Researcher: The site on this YwpF-like protein from Bacillaceae is mostly beta sheet, with hydrophobic side chains lying among acidic and basic ones. How does a nanobody cover the oily parts without burying a charge that has no partner?

The target sequence is: MKSFKIIALQLIKQQQTVEIPLTDGLVINMESEDGDWIIETYIDKSFKQEFQEKLDEKETFEIRVVITHPGNDPAPFTVQVHSIQDLDQHISVLLKGKLSKKRIEYLELMLGELIKEGYKGEALRTEFKNRMKTHQKSKQS

The starting nanobody is: QLQLVESGGGLVQAGGSMRLSCAASRNDHLRLVGWHRQAPGKQRELVAKIIGDVTMYADSVKGRFTISRDNTKNTVYLQMNSLKVEDTAVYYCAAPLNRLFGYYWGQGTQVTVSS

Co-folded model of the target and the binder:
Amino acid sequence: MKSFKIIALQLIKQQQTVEIPLTDGLVINMESEDGDWIIETYIDKSFKQEFQEKLDEKETFEIRVVITHPGNDPAPFTVQVHSIQDLDQHISVLLKGKLSKKRIEYLELMLGELIKEGYKGEALRTEFKNRMKTHQKSKQS
Amino acid sequence: QLQLVESGGGLVQAGGSMRLSCAASRNDHLRLVGWHRQAPGKQRELVAKIIGDVTMYADSVKGRFTISRDNTKNTVYLQMNSLKVEDTAVYYCAAPLNRLFGYYWGQGTQVTVSS
């Protein structure tokens, strides 16, 4: 089990990226069978209401974190708020979740669903293309 | 400013138990605490870590050691059971740095496990 410093935290809100200023933070690969990660974020207490609402609603949401070095690409995670701890002028927000699926794994899942729905041959190819177009449009907001 | 004080070390026979404490100053809040140990001639190694209510352990101590927190006392504990001679070390509690230079460390407490 290893922990790594995170340098930047981004929330994905209404298909927009929002930077959350980090005072400090860590990401931990639990190396569990479930593939769980813990992301600890030490941020200004002004963000408490927003994360409390996510905790209360058990909201699943997407974040991106820059790990170790500012030049690294942001790593995407799908998370829920696990807990919030008040620490004077800051809060420690624990997020629990998983690395977001890679594009290939997503396409494999979609293909599997199309086969389960009974698509075969050229119909399968055509519908796979159509759903890929729909998916690409949803990311271009 | 974070201040960490370890206590609870001493001499114990193999198979015995011991509880270590890590206390912070009244003005400091513990968000994340790690227990580390350094045996003679060895590098310092992480033994257990607690972040909020999430706990993590080195493989060498899983099932024998338990880390816990008492937020009302701002204190973190390491319960060590089924102690082995190889657990003999100086035990340190540490908290992460909001600066570039690593953890703030306590002074350490000696744990000696005799056969």
């Amino acid at each position: 089990m290893k922990s790594f410093k995170i340098i930047a935290l981004q929330l994905i809100k209404q298909q927009q990226t929002v930077e959350i200023p980090l005072t400090d933070g860590l990401v931990i690969n639990m190396e569990s069978e479930d593939g769980d990660w813990i992301i600890e974020t030490y941020i200004d207490k002004s963000f408490k209401q927003e994360f409390q609402e996510k905790l209360d609603e058990k909201e699943t949401f997407e974040i991106r974190v820059v790990i170790t070095h500012p030049g690294n690409d942001p790593a995407p995670f799908t998370v829920q708020v696990h807990s919030i701890q008040d620490l004077d002028q800051h809060i420690s927000v624990l997020l629990k979740g998983k690395l977001s699926k890679k594009r290939i794994e997503y396409l494999e899942l979609m293909l599997g669903e199309l086969i389960k729905e009974g698509y075969k041959g050229e119909a399968l190819r055509t519908e796979f293309k159509n759903r890929m177009k729909t998916h690409q449009k949803s990311k271009q907001s | 400013q974070l201040q960490l004080v370890e206590s609870g070390g001493g001499l114990v026979q193999a198979g015995g138990s011991m509880r270590l404490s890590c206390a912070a100053s009244r003005n400091d809040h513990l968000r994340l605490v790690g227990w580390h140990r350094q045996a003679p001639g060895k590098q310092r190694e992480l033994v257990a870590k607690i972040i909020g209510d999430v706990t993590m352990y080195a493989d060498s101590v899983k099932g024998r050691f338990t880390i816990s927190r008492d937020n009302t006392k701002n204190t973190v504990y390491l319960q060590m059971n089924s102690l082995k001679v190889e657990d003999t070390a100086v035990y340190y509690c540490a908290a992460p740095l909001n600066r570039l230079f690593g953890y703030y460390w306590g002074q350490g407490t000696q744990v000696t496990v005799s056969s």

Modeller: All the structures and binding effects here come from computational prediction, and none from laboratory measurement. Residues are numbered sequentially along each chain, without an antibody numbering scheme. At the start, the binder's CDR1 lies over target D24, L26, E40, Y42 and L87, while CDR2 covers a hydrophobic patch that includes target I28, M30, I38 and L94.

Researcher: The first round is L30G/L32K/N98S. In CDR1, binder L30 grazes target Q85 and L32 rests on target L26. In CDR3, N98 brushes target D24 and Y42. What happens?

Modeller: Computed binding goes down sharply, and the starting design remains the running best. The variant has no reliable placement on the target. A lysine facing target L26 could be costly to bury, and glycine could loosen the loop, but the three swaps cannot be separated.

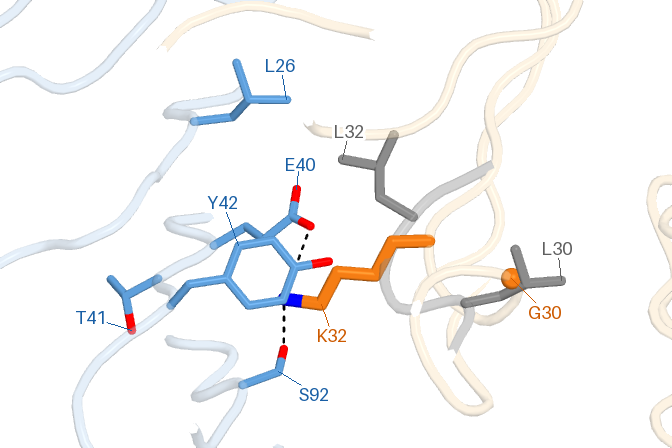
Binder swaps L32K and L30G near target L26, E40 and Y42, with old side chains gray, new ones orange and target residues blue. These views use one predicted model apiece and draw its polar contacts as dashes; the description keeps to bonds found in a majority of the models.

Researcher: What about R31L alone? Binder R31, in CDR1, forms salt bridges with target D24 and E40 and lies against Y42 and L87.

Modeller: It is predicted to be severely damaging, leaving no trustworthy bound arrangement. Leucine offers hydrophobic surface but has neither the reach nor the charge of arginine, so the two target acids probably lose their partner.

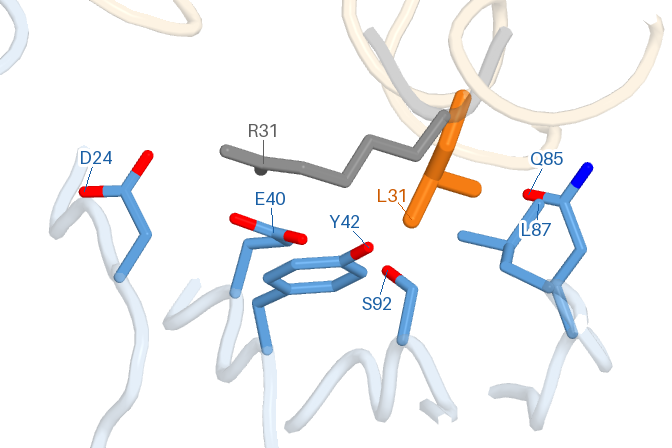
Binder swap R31L with target D24, E40, Y42 and L87.

Researcher: Next is R31Y/P96T/R99N. Besides the salt-bridging R31, it changes two CDR3 residues with faint contacts, P96 to target D24 and R99 to target K5.

Modeller: This ranks far worse, and its position on the target is uncertain. Tyrosine can donate a hydrogen bond but cannot balance a negative charge. Losing R31 could explain the result, though the CDR3 swaps may contribute.

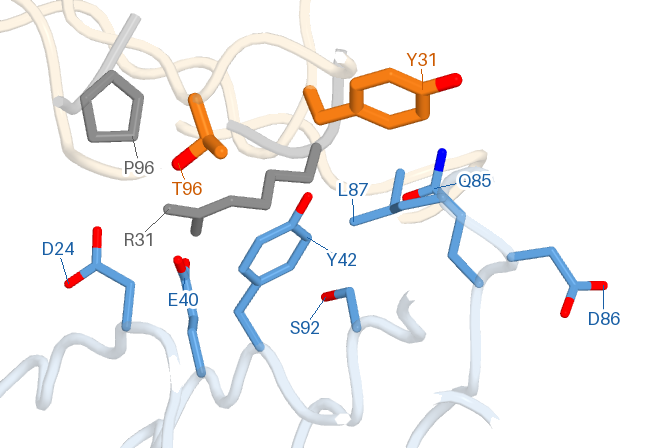
Binder swaps R31Y and P96T with target D24, E40 and Y42.

Researcher: How does L30V/K49G/I51R fare? Binder L30 skims target Q85. In CDR2, K49 just reaches target S3, and I51 sits against target I28, E40 and L94.

Modeller: It is computed to be strongly unfavorable, with no dependable complex to inspect. Although target E40 is nearby, arginine probably fits poorly beside I28 and L94, where isoleucine supplies compact hydrophobic bulk. The other two swaps may share the blame.

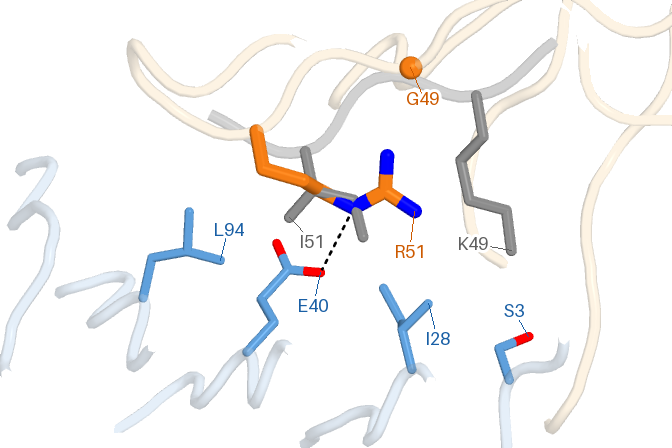
Binder swaps I51R and K49G with target S3, I28, E40 and L94.

Researcher: And F101D? Binder F101, in CDR3, makes no consistent contact with the target.

Modeller: Computed binding goes up, so F101D is carried into the running best. The aspartate makes light contact with target K5. Opposite charges attract even without tight packing, which may explain the gain, and removing an unused aromatic side chain might also help.

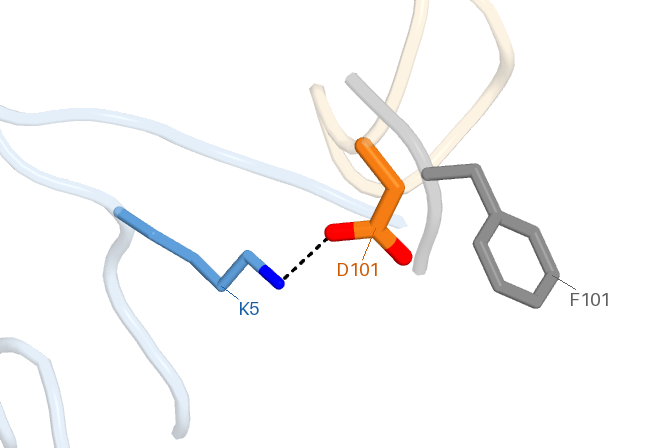
Binder swap F101D with target K5.

Researcher: On that background comes R31H/L100W. Binder R31 still pairs with target D24 and E40, while L100 in CDR3 grazes target D24, G25 and L26.

Modeller: The pair is predicted to impair binding greatly, and no clear binding geometry emerges. Histidine is shorter than arginine and mostly uncharged at neutral pH, so it is unlikely to bridge both acids. The bulky tryptophan could add its own penalty.

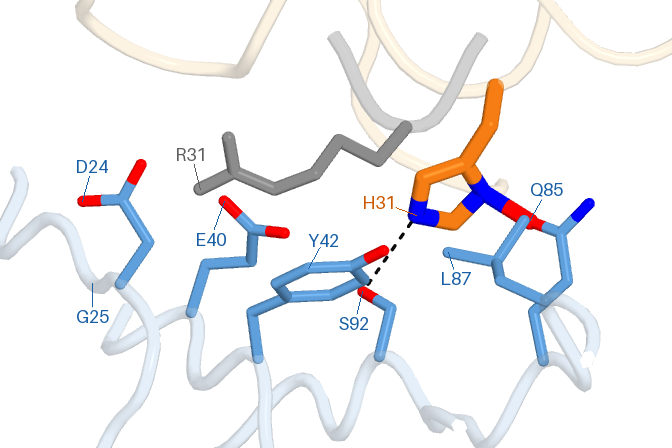
Binder swap R31H with target D24, E40, Y42 and L87.

Researcher: What does V54W/N98R do? Binder V54, in CDR2, leans on target M30 and I38, and N98 only brushes target D24.

Modeller: It is predicted to be tolerated, ranking about level, and is not kept. W54 retains those neighbors and reaches target H82 and K96, while R98 settles against target D24. Binder K49 also gains packing and a hydrogen bond to the backbone of target M1, and I51 meets target L94. There seems to be room for larger residues, but the added contacts bring no clear advantage.

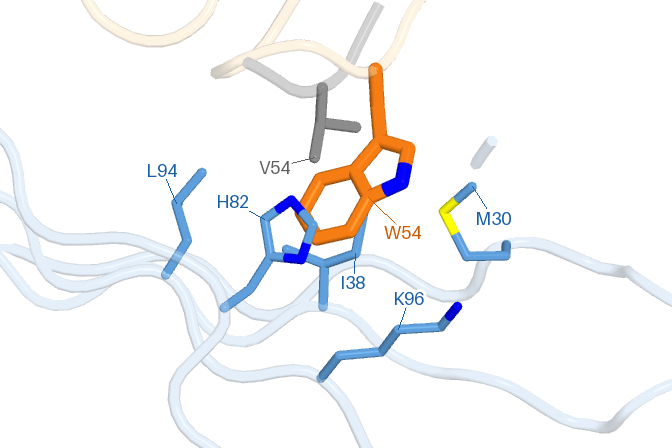
Binder swap V54W with target M30, I38, H82 and K96.

Researcher: R31L now appears with D101 present, again replacing the binder arginine that bridges target D24 and E40. What is the prediction here?

Modeller: It ranks far worse than the running best and cannot be placed with confidence. As a single swap, it ties the loss to position 31. The charge pairing available to binder D101 apparently cannot compensate.

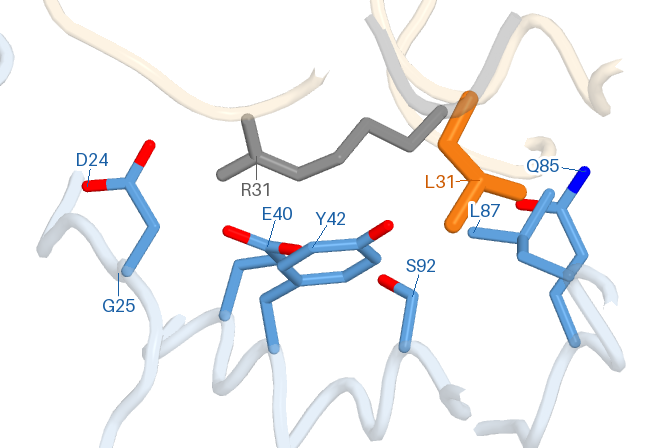
Binder swap R31L with target D24, G25, E40 and Y42.

Researcher: Consider D28V/R99G/L100G. Binder D28, in CDR1, skims target Y42 and L87. R99 hydrogen-bonds to the backbone of target T23, and L100 lightly touches target D24 through L26.

Modeller: Computed binding is essentially unchanged, and the running best stays. G99 and G100 make backbone hydrogen bonds to target D24 and K5 respectively, while binder I51 gains contact with target L94, and M56 with target M30. The three original side chains look dispensable, or else these new contacts offset their loss.

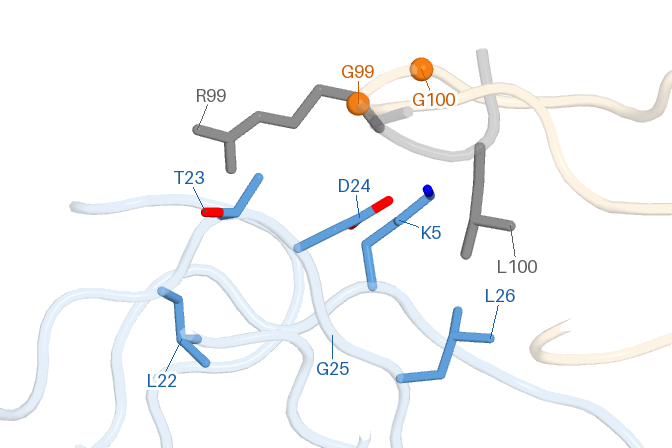
Binder swaps R99G and L100G with target K5, T23 and D24.

Researcher: What of L97Y/R99H, both in CDR3? Binder L97 has a marginal contact with target D24, and R99 has its bond to the target T23 backbone.

Modeller: This ranks about the same and is not carried forward. Y97 finds no stable partner, H99 keeps the T23 bond and adds a backbone hydrogen bond to target D24, and binder I51 picks up target L94. Position 99 apparently does not need arginine to hold this strand.

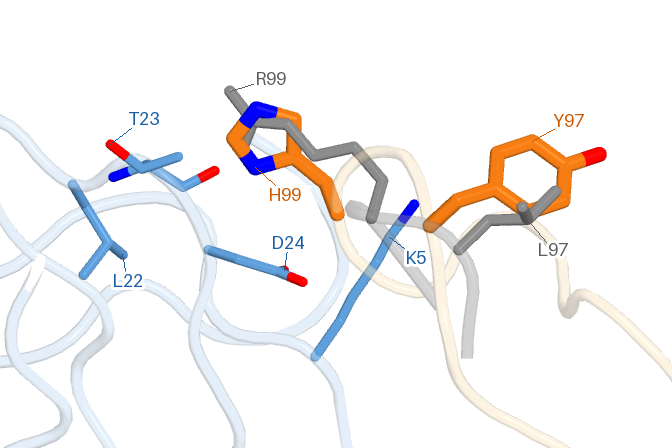
Binder swaps R99H and L97Y with target K5, T23 and D24.

Researcher: Then V33T/R99E. Binder V33, in CDR1, has no lasting target contact, and R99 is still bonded to the backbone of target T23.

Modeller: Computed binding falls steeply, with no credible docked structure. Since variants with glycine or histidine at 99 are tolerated, losing arginine is an unlikely cause. Glutamate may be repelled by target D24, or T33 may disturb the nanobody's own packing.

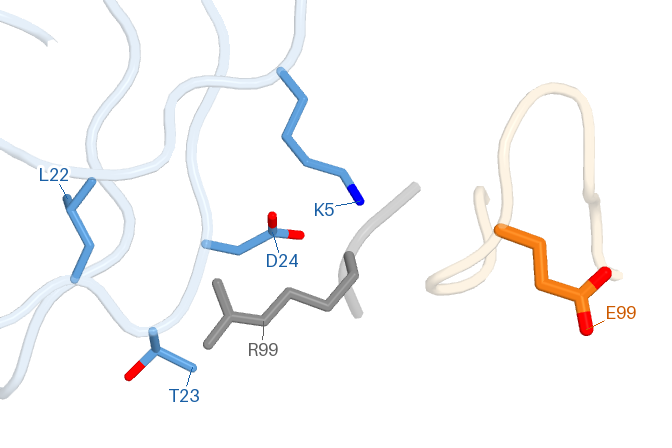
Binder swap R99E with target K5, T23 and D24.

Researcher: How about I51R/N98V? In the running best, binder I51 rests against target E40, and N98 grazes target D24.

Modeller: The combination is predicted to be highly damaging, and the binding mode is unresolved. Both rounds containing I51R fare badly, suggesting that a long, charged side chain does not suit this largely hydrophobic spot, although neither isolates it.

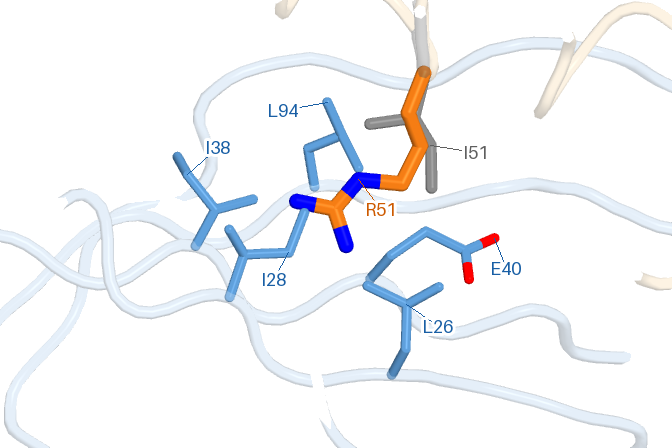
Binder swap I51R with target I28, I38, E40 and L94.

Researcher: The next round is R31Y/M56Y. Binder R31 holds the two target acids, and M56, in CDR2, lies on target M1 and I28.

Modeller: It is computed to be very unfavorable, and no placement is reliable enough to read contacts from. That matches the other R31 replacements, so it says little about whether a rigid tyrosine can stand in for the flexible methionine.

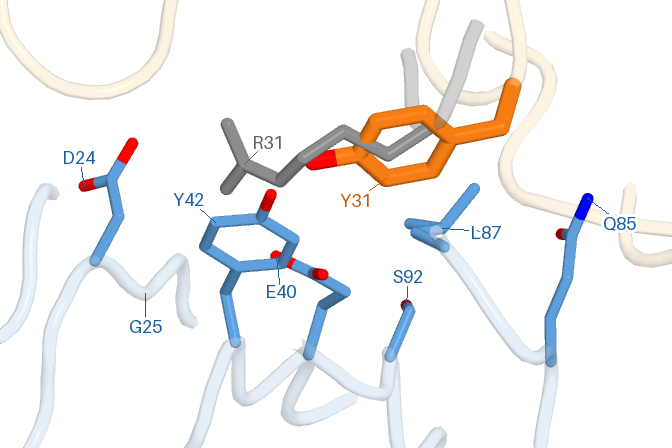
Binder swap R31Y with target D24, E40, Y42 and L87.

Researcher: And R31E/I51V/L100I? Binder R31 pairs with target D24 and E40, I51 also touches that glutamate, and L100 skims target D24 through L26.

Modeller: This ranks far below the running best, without a convincing complex. Two swaps are conservative, whereas R31E puts a negative charge beside two target acids. Repulsion is the likeliest explanation, though the others are not cleared.

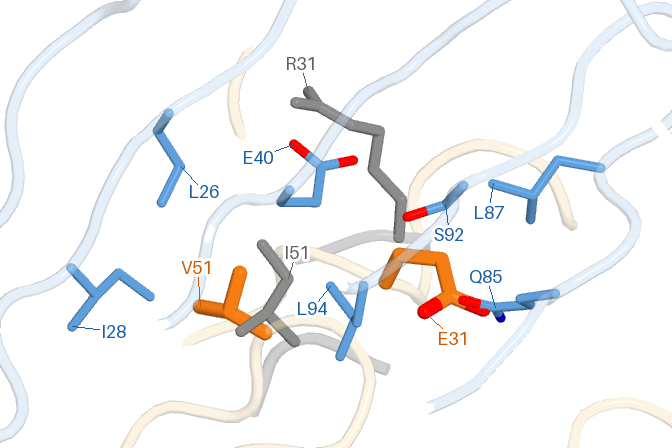
Binder swaps R31E and I51V with target I28, E40, L87 and L94.

Researcher: What happens with V54I/P96L/N98Y? Binder V54 sits on target M30 and I38, P96 now has no consistent contact, and N98 just reaches target D24.

Modeller: The set is predicted to improve binding, and all three swaps join the running best. I54 adds target H82 to its contacts, and L96 meets target L26. Y98 hydrogen-bonds to target E40 and S92 and lies against Y42, L87 and S92. The nanobody also shifts: R31 trades target Y42 and L87 for L26, I51 gains target L94, and M56 gains target M30. Tyrosine plausibly suits this mixed surface, with a ring for packing and a hydroxyl for polar partners, but no single swap can take the credit.

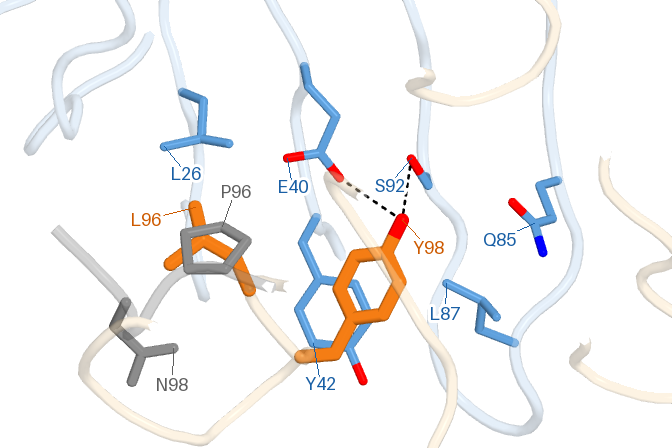
Binder swaps N98Y and P96L with target L26, E40, Y42, L87 and S92.

Researcher: In that shifted arrangement, binder R99 rests on target Y42. What does R99L do?

Modeller: It is predicted to be tolerated, with no real change, so R99 stays. Leucine keeps the Y42 contact and makes a backbone hydrogen bond to target D24, while binder Y98 moves its packing from target S92 to E40. A positive charge again seems unnecessary at 99.

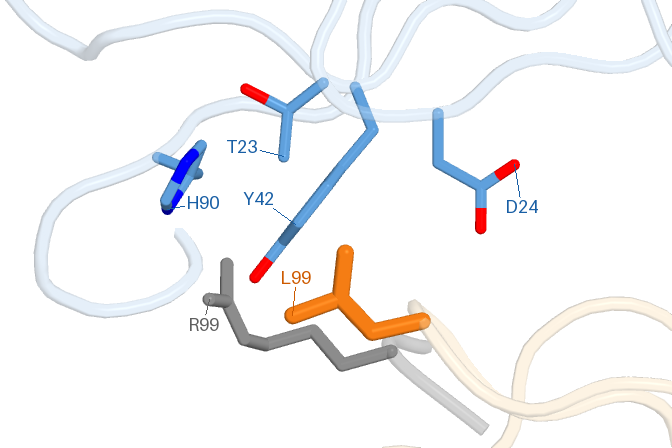
Binder swap R99L with target T23, D24, Y42 and H90.

Researcher: And T55Y/L100E? Binder T55, in CDR2, brushes target M30, and L100 now lacks a steady partner.

Modeller: The pair is predicted to be advantageous and becomes part of the running best. Y55 makes no persistent contact, and E100 lightly touches target K5 and D24. Elsewhere, binder D53 gains a hydrogen bond to target S83, I54 reaches target L94 and K96, and Y98 loses its packing against target S92. Attraction to K5 or better seating of CDR2 may help, but the swapped residues' own contacts do not clearly explain the gain.

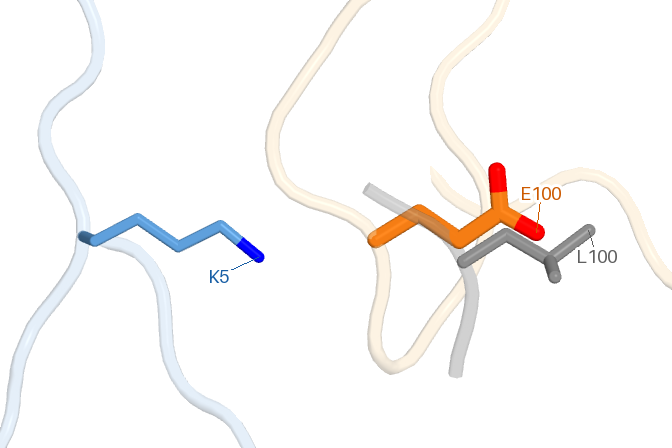
Binder swap L100E with target K5.

Researcher: Which design ranks highest overall?

Modeller: The one carrying V54I/T55Y/P96L/N98Y/L100E/F101D. It ranks far better than the start, and its interface is predicted with confidence.

Its sequence is: QLQLVESGGGLVQAGGSMRLSCAASRNDHLRLVGWHRQAPGKQRELVAKIIGDIYMYADSVKGRFTISRDNTKNTVYLQMNSLKVEDTAVYYCAALLYREDGYYWGQGTQVTVSS

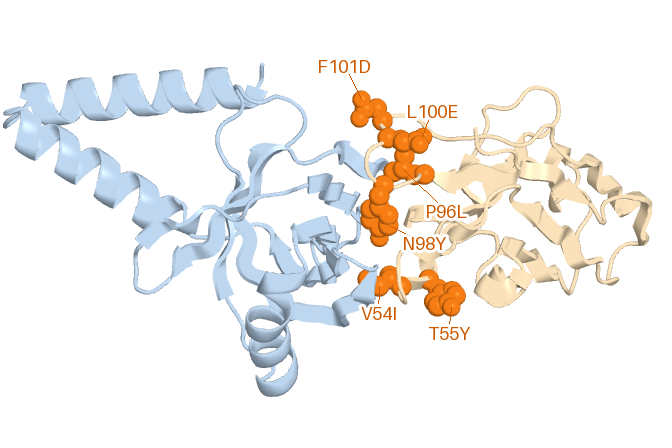
The whole final complex, with the target pale blue, the binder pale orange and side chains that differ from the start as orange spheres.

Researcher: So what does this target want from a binder?

Modeller: The predictions most clearly favor arginine at binder position 31, paired with target D24 and E40, even though it ends up near the like charge of target K5. In CDR2 they favor hydrophobic side chains at 51, 54 and 56 over target I28, M30, I38 and L94, with D53 hydrogen-bonding to target H82 and S83. In CDR3 they favor aspartate at 101, which forms a salt bridge with target K5 in the top design. Tyrosine at 98, spanning target E40, Y42 and L87, is favored together with I54 and L96, as is E100 together with Y55.

Binder position 99 accepts quite different side chains, though glutamate there is suspect. The predictions argue strongly against replacing R31 and, less certainly because those swaps come in groups, against positive charges at binder positions 32 and 51, which face hydrophobic target residues.